Biochemist: The target is a DUF177 domain-containing protein from Saprospirales.

Target sequence: MKLRCAENSVRLRVSRSDLDRLDLEGRVQDRVGLPDGGSLVFALYLTEEAVDYQVHWRENTLSVGLPAAAGRSWIATDEVGLEERLPLPGGGALHLLVEKDFPCKHQPEVDRADTFTELAEKIQREE

Starting minibinder: SDFYAELEKLVKRAEKTGDAETAKELSREFIRELGRYLAKRNPKAAVELYKEYRAFMKKEPSAKEMYEFMLATMDKYRAMEAAQ

Predicted complex (target, then binder):
């Protein structure tokens, strides 16, 4: 699973194996280990109670919550991604994107083996 | 079916309220129940339901508009299921 943060946005790109784990266990996460022994954790999880996307930061973990019905339906269909703008307490919004990972023109062939090549073709046709 | 009969109870409660916060909570419960139902039977419809709801709520709808959305949305998916 890949995390990208830029311009007050959070983007999670999930591989096929990440989606399988999310569907099976209701949660998928990844970890970036640091030289001082610390780590950054980022997670995607399904929740039965919410109808909105949730983003929270606790104990070096960035967690993104999807409503379970929306998340499982997204997993089960050819929908590329889910997008939302979440209001911030001080004004403005967090731009949240959760997307199936598709091949990039500059990606190594090995990385493409765990991506959604069929969805990349759909996106190219729709542009 | 028994599901749409239960779902209609939420729609009727939303019709009776003039309070925007009460209507918002009823609309959240409506989407949760309909979303859960559709996710098992028509996942593509469940994805569309959540997209429609997010787009609708961004317009900051009135209590009456939330009722009308719930009624129209229920009738739409009930009719689609009956046509299967």
């Amino acid at each position: 699973m890949k995390l990208r943060c830029a311009e007050n946005s959070v983007r999670l790109r999930v591989s096929r194996s990440d989606l399988d784990r999310l569907d099976l266990e209701g949660r998928v996460q990844d970890r970036v280990g640091l030289p001082d022994g610390g780590s950054l954790v980022f997670a995607l999880y399904l929740t039965e109670e919410a109808v909105d996307y949730q983003v929270h930061w606790r104990e070096n973990t960035l967690s993104v919550g999807l409503p379970a019905a929306a998340g499982r339906s997204w997993i089960a269909t050819d929908e590329v991604g889910l997008e939302e703008r979440l209001p911030l307490p001080g004004g403005g919004a967090l731009h949240l994107l959760v997307e199936k990972d598709f091949p990039c023109k500059h990606q190594p062939e090995v990385d493409r083996a765990d991506t959604f090549t069929e969805l990349a073709e759909k996106i190219q046709r729709e542009e | 079916s028994d599901f749409y009969a239960e779902l209609e109870k939420l729609v009727k409660r939303a019709e009776k309220t003039g309070d925007a916060e009460t209507a918002k909570e009823l609309s959240r419960e409506f989407i949760r129940e309909l979303g859960r139902y559709l996710a098992k039977r028509n996942p593509k419809a469940a994805v569309e339901l959540y997209k429609e709801y997010r787009a609708f709520m961004k317009k900051e709808p009135s209590a009456k508009e939330m009722y009308e959305f719930m009624l129209a949305t229920m009738d739409k998916y009930r009719a689609m299921e009956a046509a299967q």

Structural biologist: All structures and outcomes here are computed, so each verdict reflects a predicted interface rather than a measurement.

Biochemist: What happens with arginine in place of Lys51 and leucine in place of Lys58, in the binder's third helix?

Structural biologist: That scores below the starting design. The lysines form salt bridges with the target's Glu79 and Glu84, respectively. Leucine cannot pair with an acid, but the candidate has no reliable pose, and neither replacement can be singled out.

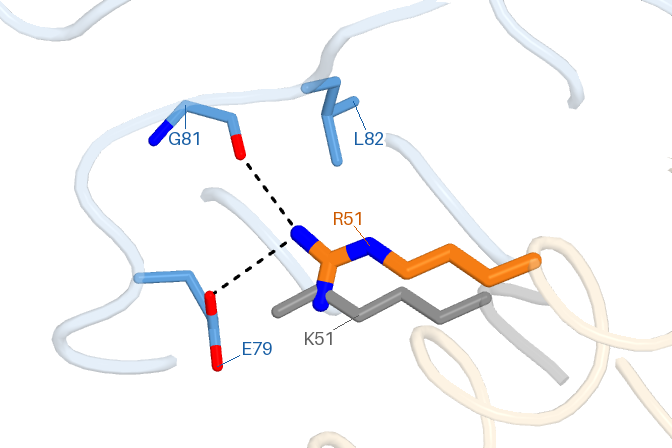
Arginine in place of Lys51 near target Glu79 and Leu82, with the old side chain gray, the new orange and target residues blue. Throughout, dashed lines are the polar contacts of just the one model drawn; some don't hold up in repeat predictions, and the text doesn't count them.

Biochemist: And proline in place of the binder's Gly35?

Structural biologist: It scores far below. Gly35 only grazes target Ala69, and with proline the docking becomes uncertain. Proline probably distorts the second helix.

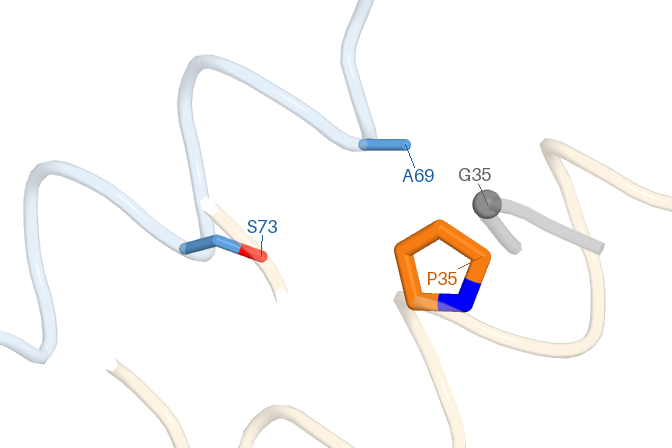
Proline in place of Gly35, near target Ala69 and Ser73.

Biochemist: What about leucine in place of Val47, in the third helix?

Structural biologist: This scores far above and becomes the working design. Valine rests against target Ser73 and Glu79; leucine also reaches Ala70 and Trp74. Its longer hydrophobic side chain seems to fill this patch better, even though binder Arg28 and Lys51 lose their salt bridges.

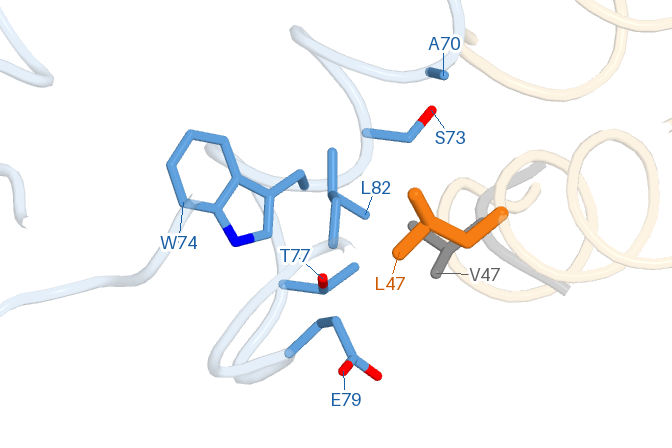
Leucine in place of Val47, among target Ala70, Ser73, Trp74 and Glu79.

Biochemist: With Leu47 kept, how does valine in place of Ala39 fare?

Structural biologist: Far below the working design. Both side chains touch target Ala69, and binder Arg36 gains a salt bridge to target Glu48, so the contacts don't explain it. Valine's weaker preference for helices may matter.

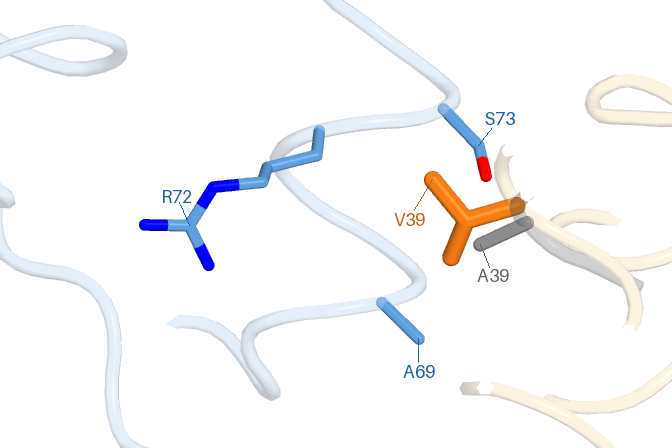
Valine in place of Ala39, near target Ala69, Arg72 and Ser73.

Biochemist: Glutamate in place of Arg28, with threonine in place of Leu47?

Structural biologist: The pair scores far below, with no dependable pose. Arg28 lies against target Val51, in an acidic loop that could repel glutamate. Threonine, meanwhile, is shorter and more polar than the leucine reaching target Trp74. Either could be responsible.

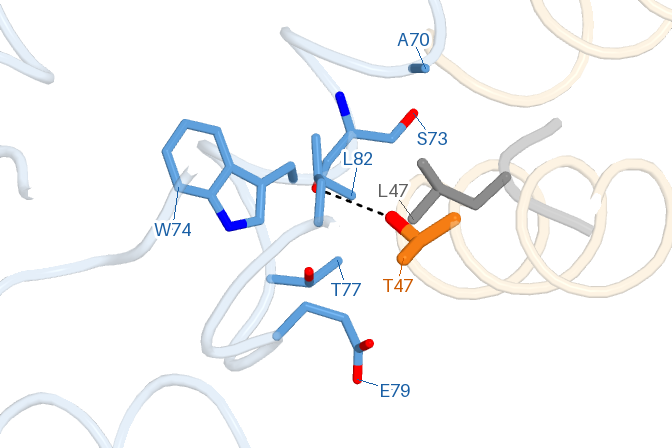
Threonine in place of Leu47, near target Ala70, Ser73 and Trp74.

Biochemist: Phenylalanine in place of the binder's Arg54?

Structural biologist: It falls far below the working design. Arginine hydrogen-bonds to the target's Tyr53 and lies against its Glu84. The new pose is uncertain, but a wholly nonpolar ring plausibly suits these polar surroundings poorly.

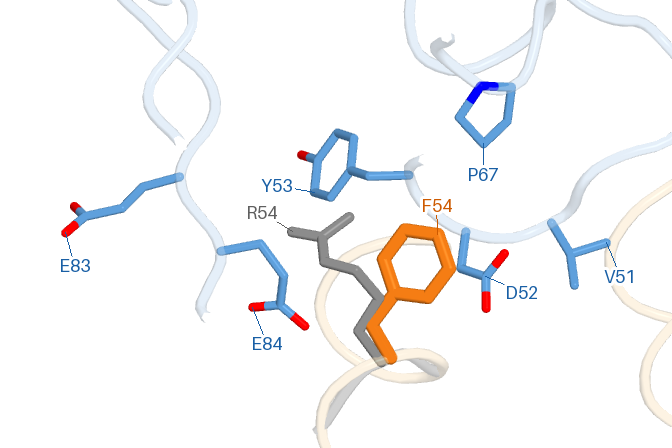
Phenylalanine in place of Arg54, overlaid on the earlier pose near target Asp52, Tyr53 and Glu84.

Biochemist: Within the binder, what about phenylalanine in place of Tyr50 and methionine in place of Tyr53?

Structural biologist: Together they score far below. Tyr50 covers target Val51, Pro67, Ala69 and Ala70, whereas phenylalanine keeps only Pro67 and Ala70. Methionine loses the tyrosine's contact with Val51. The thinner hydrophobic packing probably costs more than new polar contacts elsewhere repay.

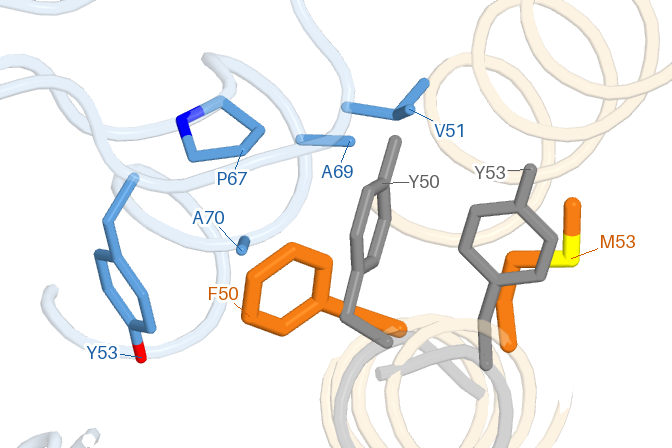
Phenylalanine in place of Tyr50 and methionine in place of Tyr53, near target Val51, Pro67 and Ala70.

Biochemist: Aspartate in place of Leu47, plus threonine in place of Ser62?

Structural biologist: That candidate scores far below and lacks a convincing pose. Ser62, in a binder loop, has no lasting target contact. Aspartate would put negative charge beside target Trp74 and Glu79, making it the likelier cause, though it isn't tested alone.

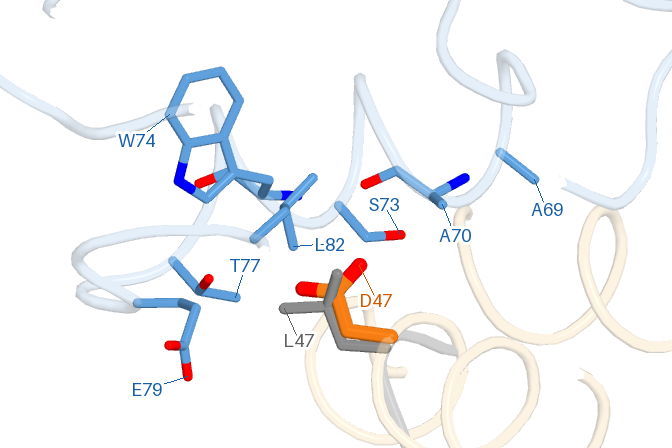
Aspartate in place of Leu47, overlaid on the earlier pose near target Trp74 and Glu79.

Biochemist: How about leucine in place of the binder's Ala46?

Structural biologist: Its score is far below the working design's. Alanine just brushes target Ser73, and leucine leaves the binding mode unresolved. There may be too little room between the helices.

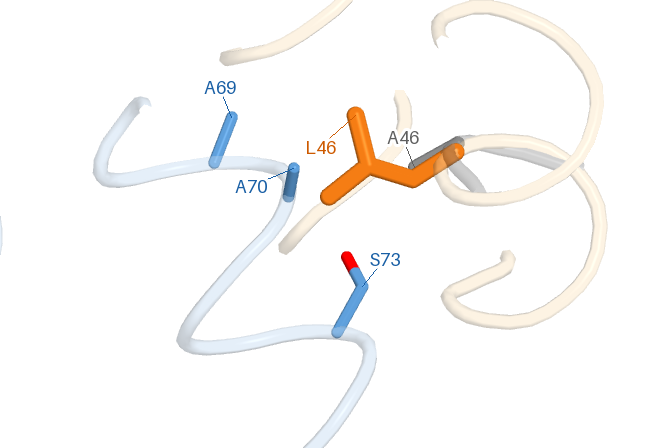
Leucine in place of Ala46, overlaid on the earlier pose near target Ala69, Ala70 and Ser73.

Biochemist: And glycine in place of Ala46?

Structural biologist: Also far below. Glycine still brushes target Ser73, but binder Leu47 trades target Ala70 for Thr77, while Ile31 and Ala39 lose their packing. Alanine may be small enough to fit while steadying the helix better than glycine.

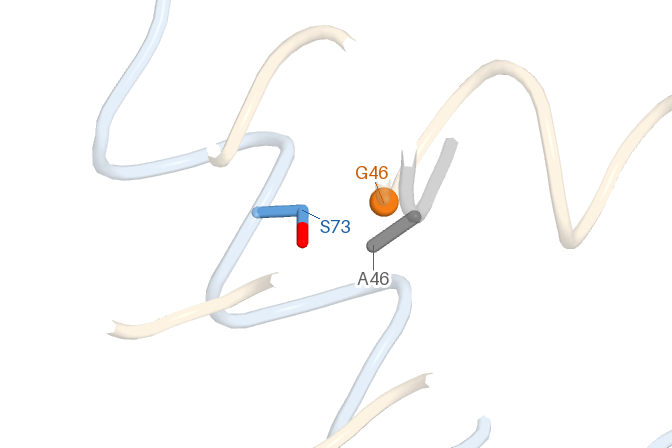
Glycine in place of Ala46, beside target Ser73.

Biochemist: Tryptophan in place of Leu47, with tyrosine in place of Arg54?

Structural biologist: They score far below, and no trustworthy pose emerges. Tryptophan may overfill leucine's spot against target Ala70 and Trp74, while tyrosine may not reproduce arginine's hydrogen bond to target Tyr53. Their effects can't be separated.

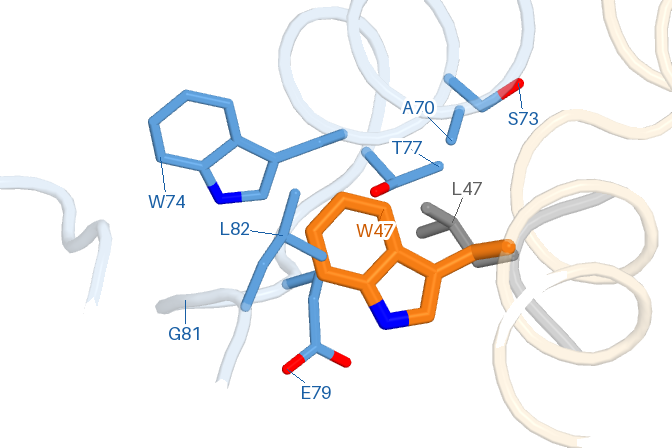
Tryptophan in place of Leu47, overlaid on the earlier pose near target Ala70, Trp74 and Glu79.

Biochemist: Alanine in place of Pro43 and tryptophan in place of Tyr50?

Structural biologist: This combination lands far below. Alanine keeps proline's contact with target Ser73 and adds a backbone hydrogen bond. Tryptophan hydrogen-bonds to the target's Val51 backbone and reaches its Tyr53 and Leu82, leaving Ala69. However, binder Leu47 pulls away from target Ala70, Ser73 and Trp74, which may outweigh those gains.

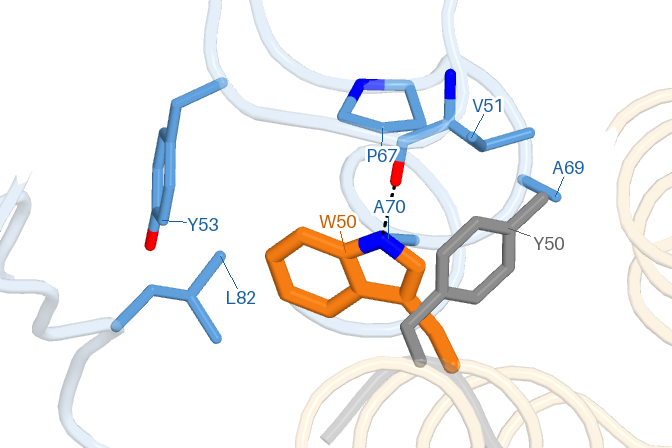
Tryptophan in place of Tyr50, near target Val51, Tyr53, Pro67 and Leu82.

Biochemist: Threonine in place of Leu47, with glycine in place of Lys58?

Structural biologist: The score drops far below, without a credible pose. Threonine probably cannot match leucine's reach toward target Trp74, and glycine removes the charge that pairs with target Glu84. Both may contribute.

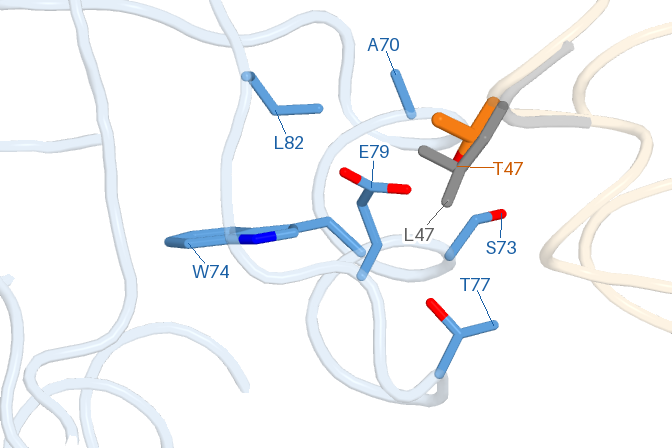
Threonine in place of Leu47, overlaid on the earlier pose near target Ser73, Trp74 and Glu79.

Biochemist: What does tyrosine in place of Lys58 do?

Structural biologist: It scores below the working design. The salt bridge to target Glu84 disappears, and tyrosine finds no steady partner. Binder Arg28 and Arg54 gain bridges to target Asp52, apparently without compensating.

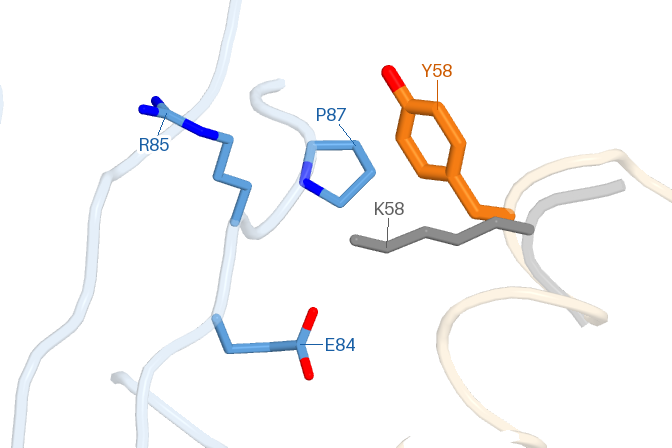
Tyrosine in place of Lys58, near target Glu84, Arg85 and Pro87.

Biochemist: Arginine in place of the binder's Ala39?

Structural biologist: That comes out far below, with the docking in doubt. Alanine sits against target Ala69. Taken with the valine result, this suggests that larger side chains fit poorly here.

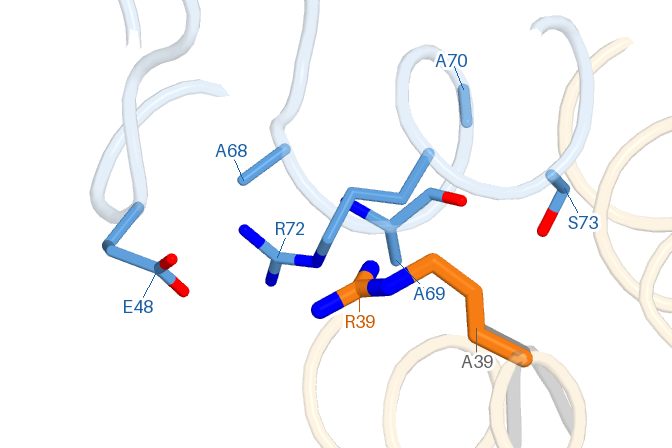
Arginine in place of Ala39, overlaid on the earlier pose near target Ala69 and Arg72.

Biochemist: Tyrosine in place of Arg32 and leucine in place of Pro43?

Structural biologist: These score far below, giving no clear pose. Arg32 hydrogen-bonds to the backbone of target Glu49, and Pro43 rests on target Ser73. Lost bonding or added bulk could each be responsible.

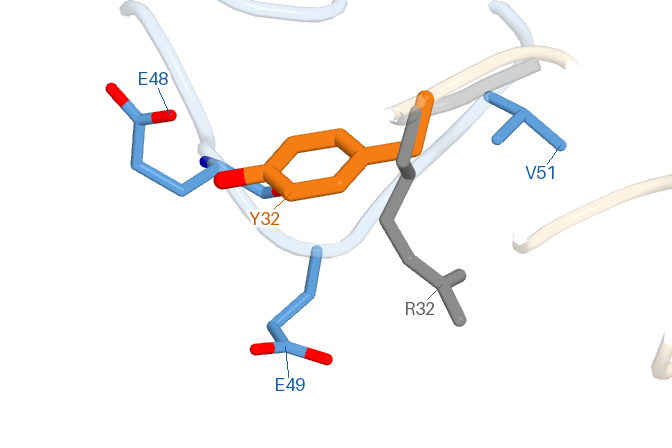
Tyrosine in place of Arg32, overlaid on the earlier pose near target Glu48, Glu49 and Val51.

Biochemist: Glutamate in place of Arg36, with phenylalanine in place of Arg54?

Structural biologist: The result is far below, and the pose unreliable. Arg36 skims target Glu48, which could repel glutamate. But phenylalanine, unable to hydrogen-bond to target Tyr53, already scores far below alone, so glutamate's share is unknown.

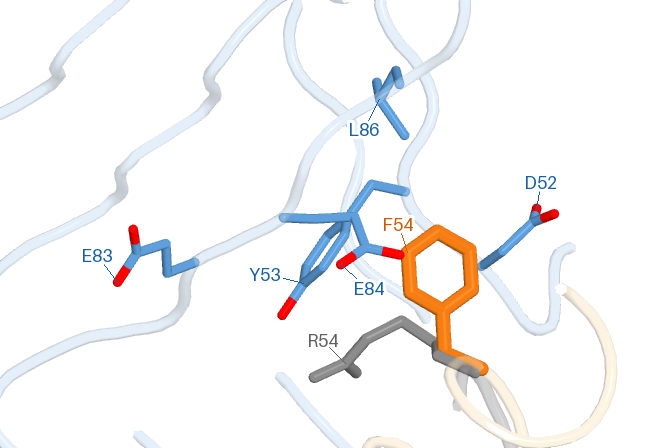
Phenylalanine in place of Arg54, overlaid on the earlier pose near target Asp52, Tyr53 and Glu84.

Biochemist: Histidine in place of Arg54, with arginine in place of Met57?

Structural biologist: This scores above the working design and succeeds it. Histidine gives up arginine's hydrogen bond to target Tyr53 for one to the Val51 backbone, while lying against the target's Asp52 and Tyr53. Met57 has no steady target contact, whereas Arg57 forms a salt bridge with Asp52. Binder Arg36 also pairs with target Glu48. Both replacements seem suited to this acidic loop, though neither can be credited separately.

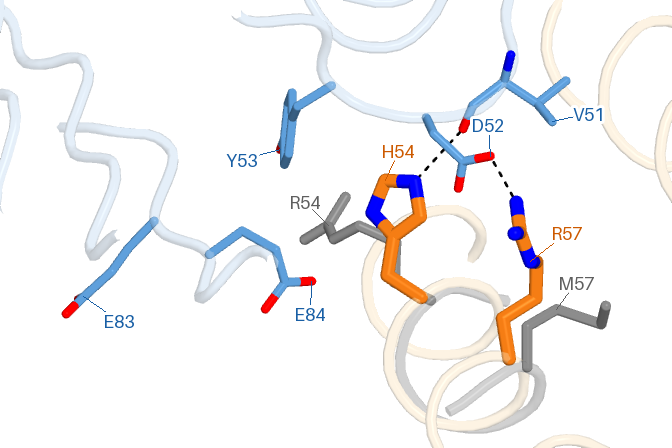
Histidine in place of Arg54 and arginine in place of Met57, near target Val51, Asp52 and Tyr53.

Biochemist: On that design, valine in place of Ala39 and lysine in place of Met74?

Structural biologist: They score far below it, with no settled pose. Met74, in the binder's fourth helix, makes no sustained target contact. Valine, facing target Ala69, was already unfavorable alone, so lysine's effect is unclear.

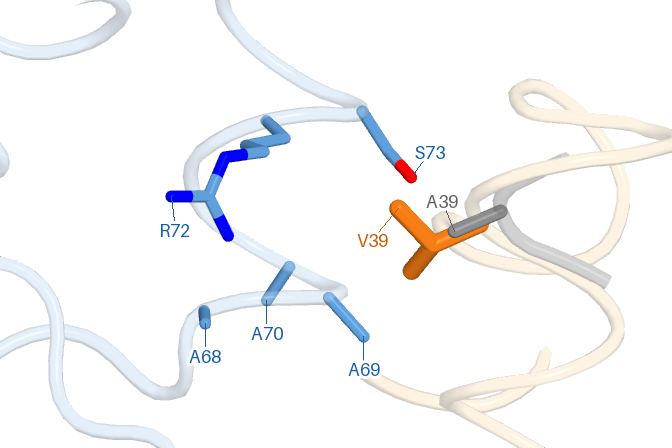
Valine in place of Ala39, overlaid on the earlier pose near target Ala69 and Ser73.

Biochemist: Which design comes out best overall?

Structural biologist: The one carrying Leu47, His54 and Arg57. It scores far above the start, with a confidently predicted interface.

Its sequence: SDFYAELEKLVKRAEKTGDAETAKELSREFIRELGRYLAKRNPKAALELYKEYHAFRKKEPSAKEMYEFMLATMDKYRAMEAAQ

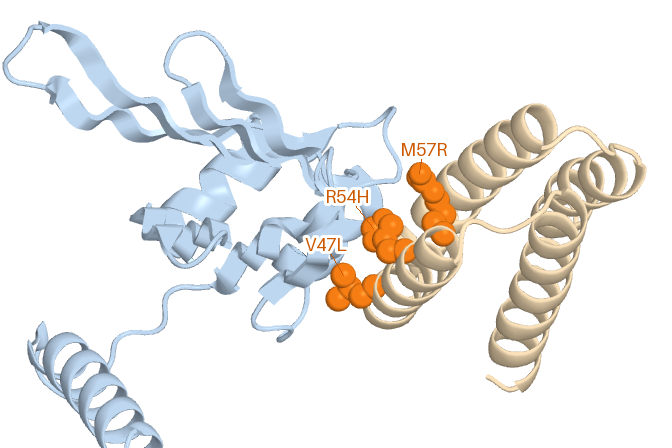
The final complex, with the target pale blue, the binder pale orange and side chains differing from the start as orange spheres.

Biochemist: So what does this target want from a binder?

Structural biologist: The predictions favor a closely fitted hydrophobic center: binder Leu47 against target Ala70, Ser73 and Trp74, binder Tyr50 across target Val51, Pro67 and Ala69, and the binder's Ile31 and Tyr53 on Val51. Alanine is preferred at binder positions 39 and 46.

Around that center, they favor hydrogen-bond donors and positive charges. Binder Arg32 and His54 bond to the target's loop backbone, while Arg36, Lys44, Arg57 and Lys58 pair with target Glu48, Asp78, Asp52 and Glu84, respectively.

They disfavor proline at binder position 35, extra bulk at 39 or 46, glycine at 46, phenylalanine at 54 and losing the charge at 58. Polar or oversized residues at 47 also look unfavorable, though they appear only alongside other replacements.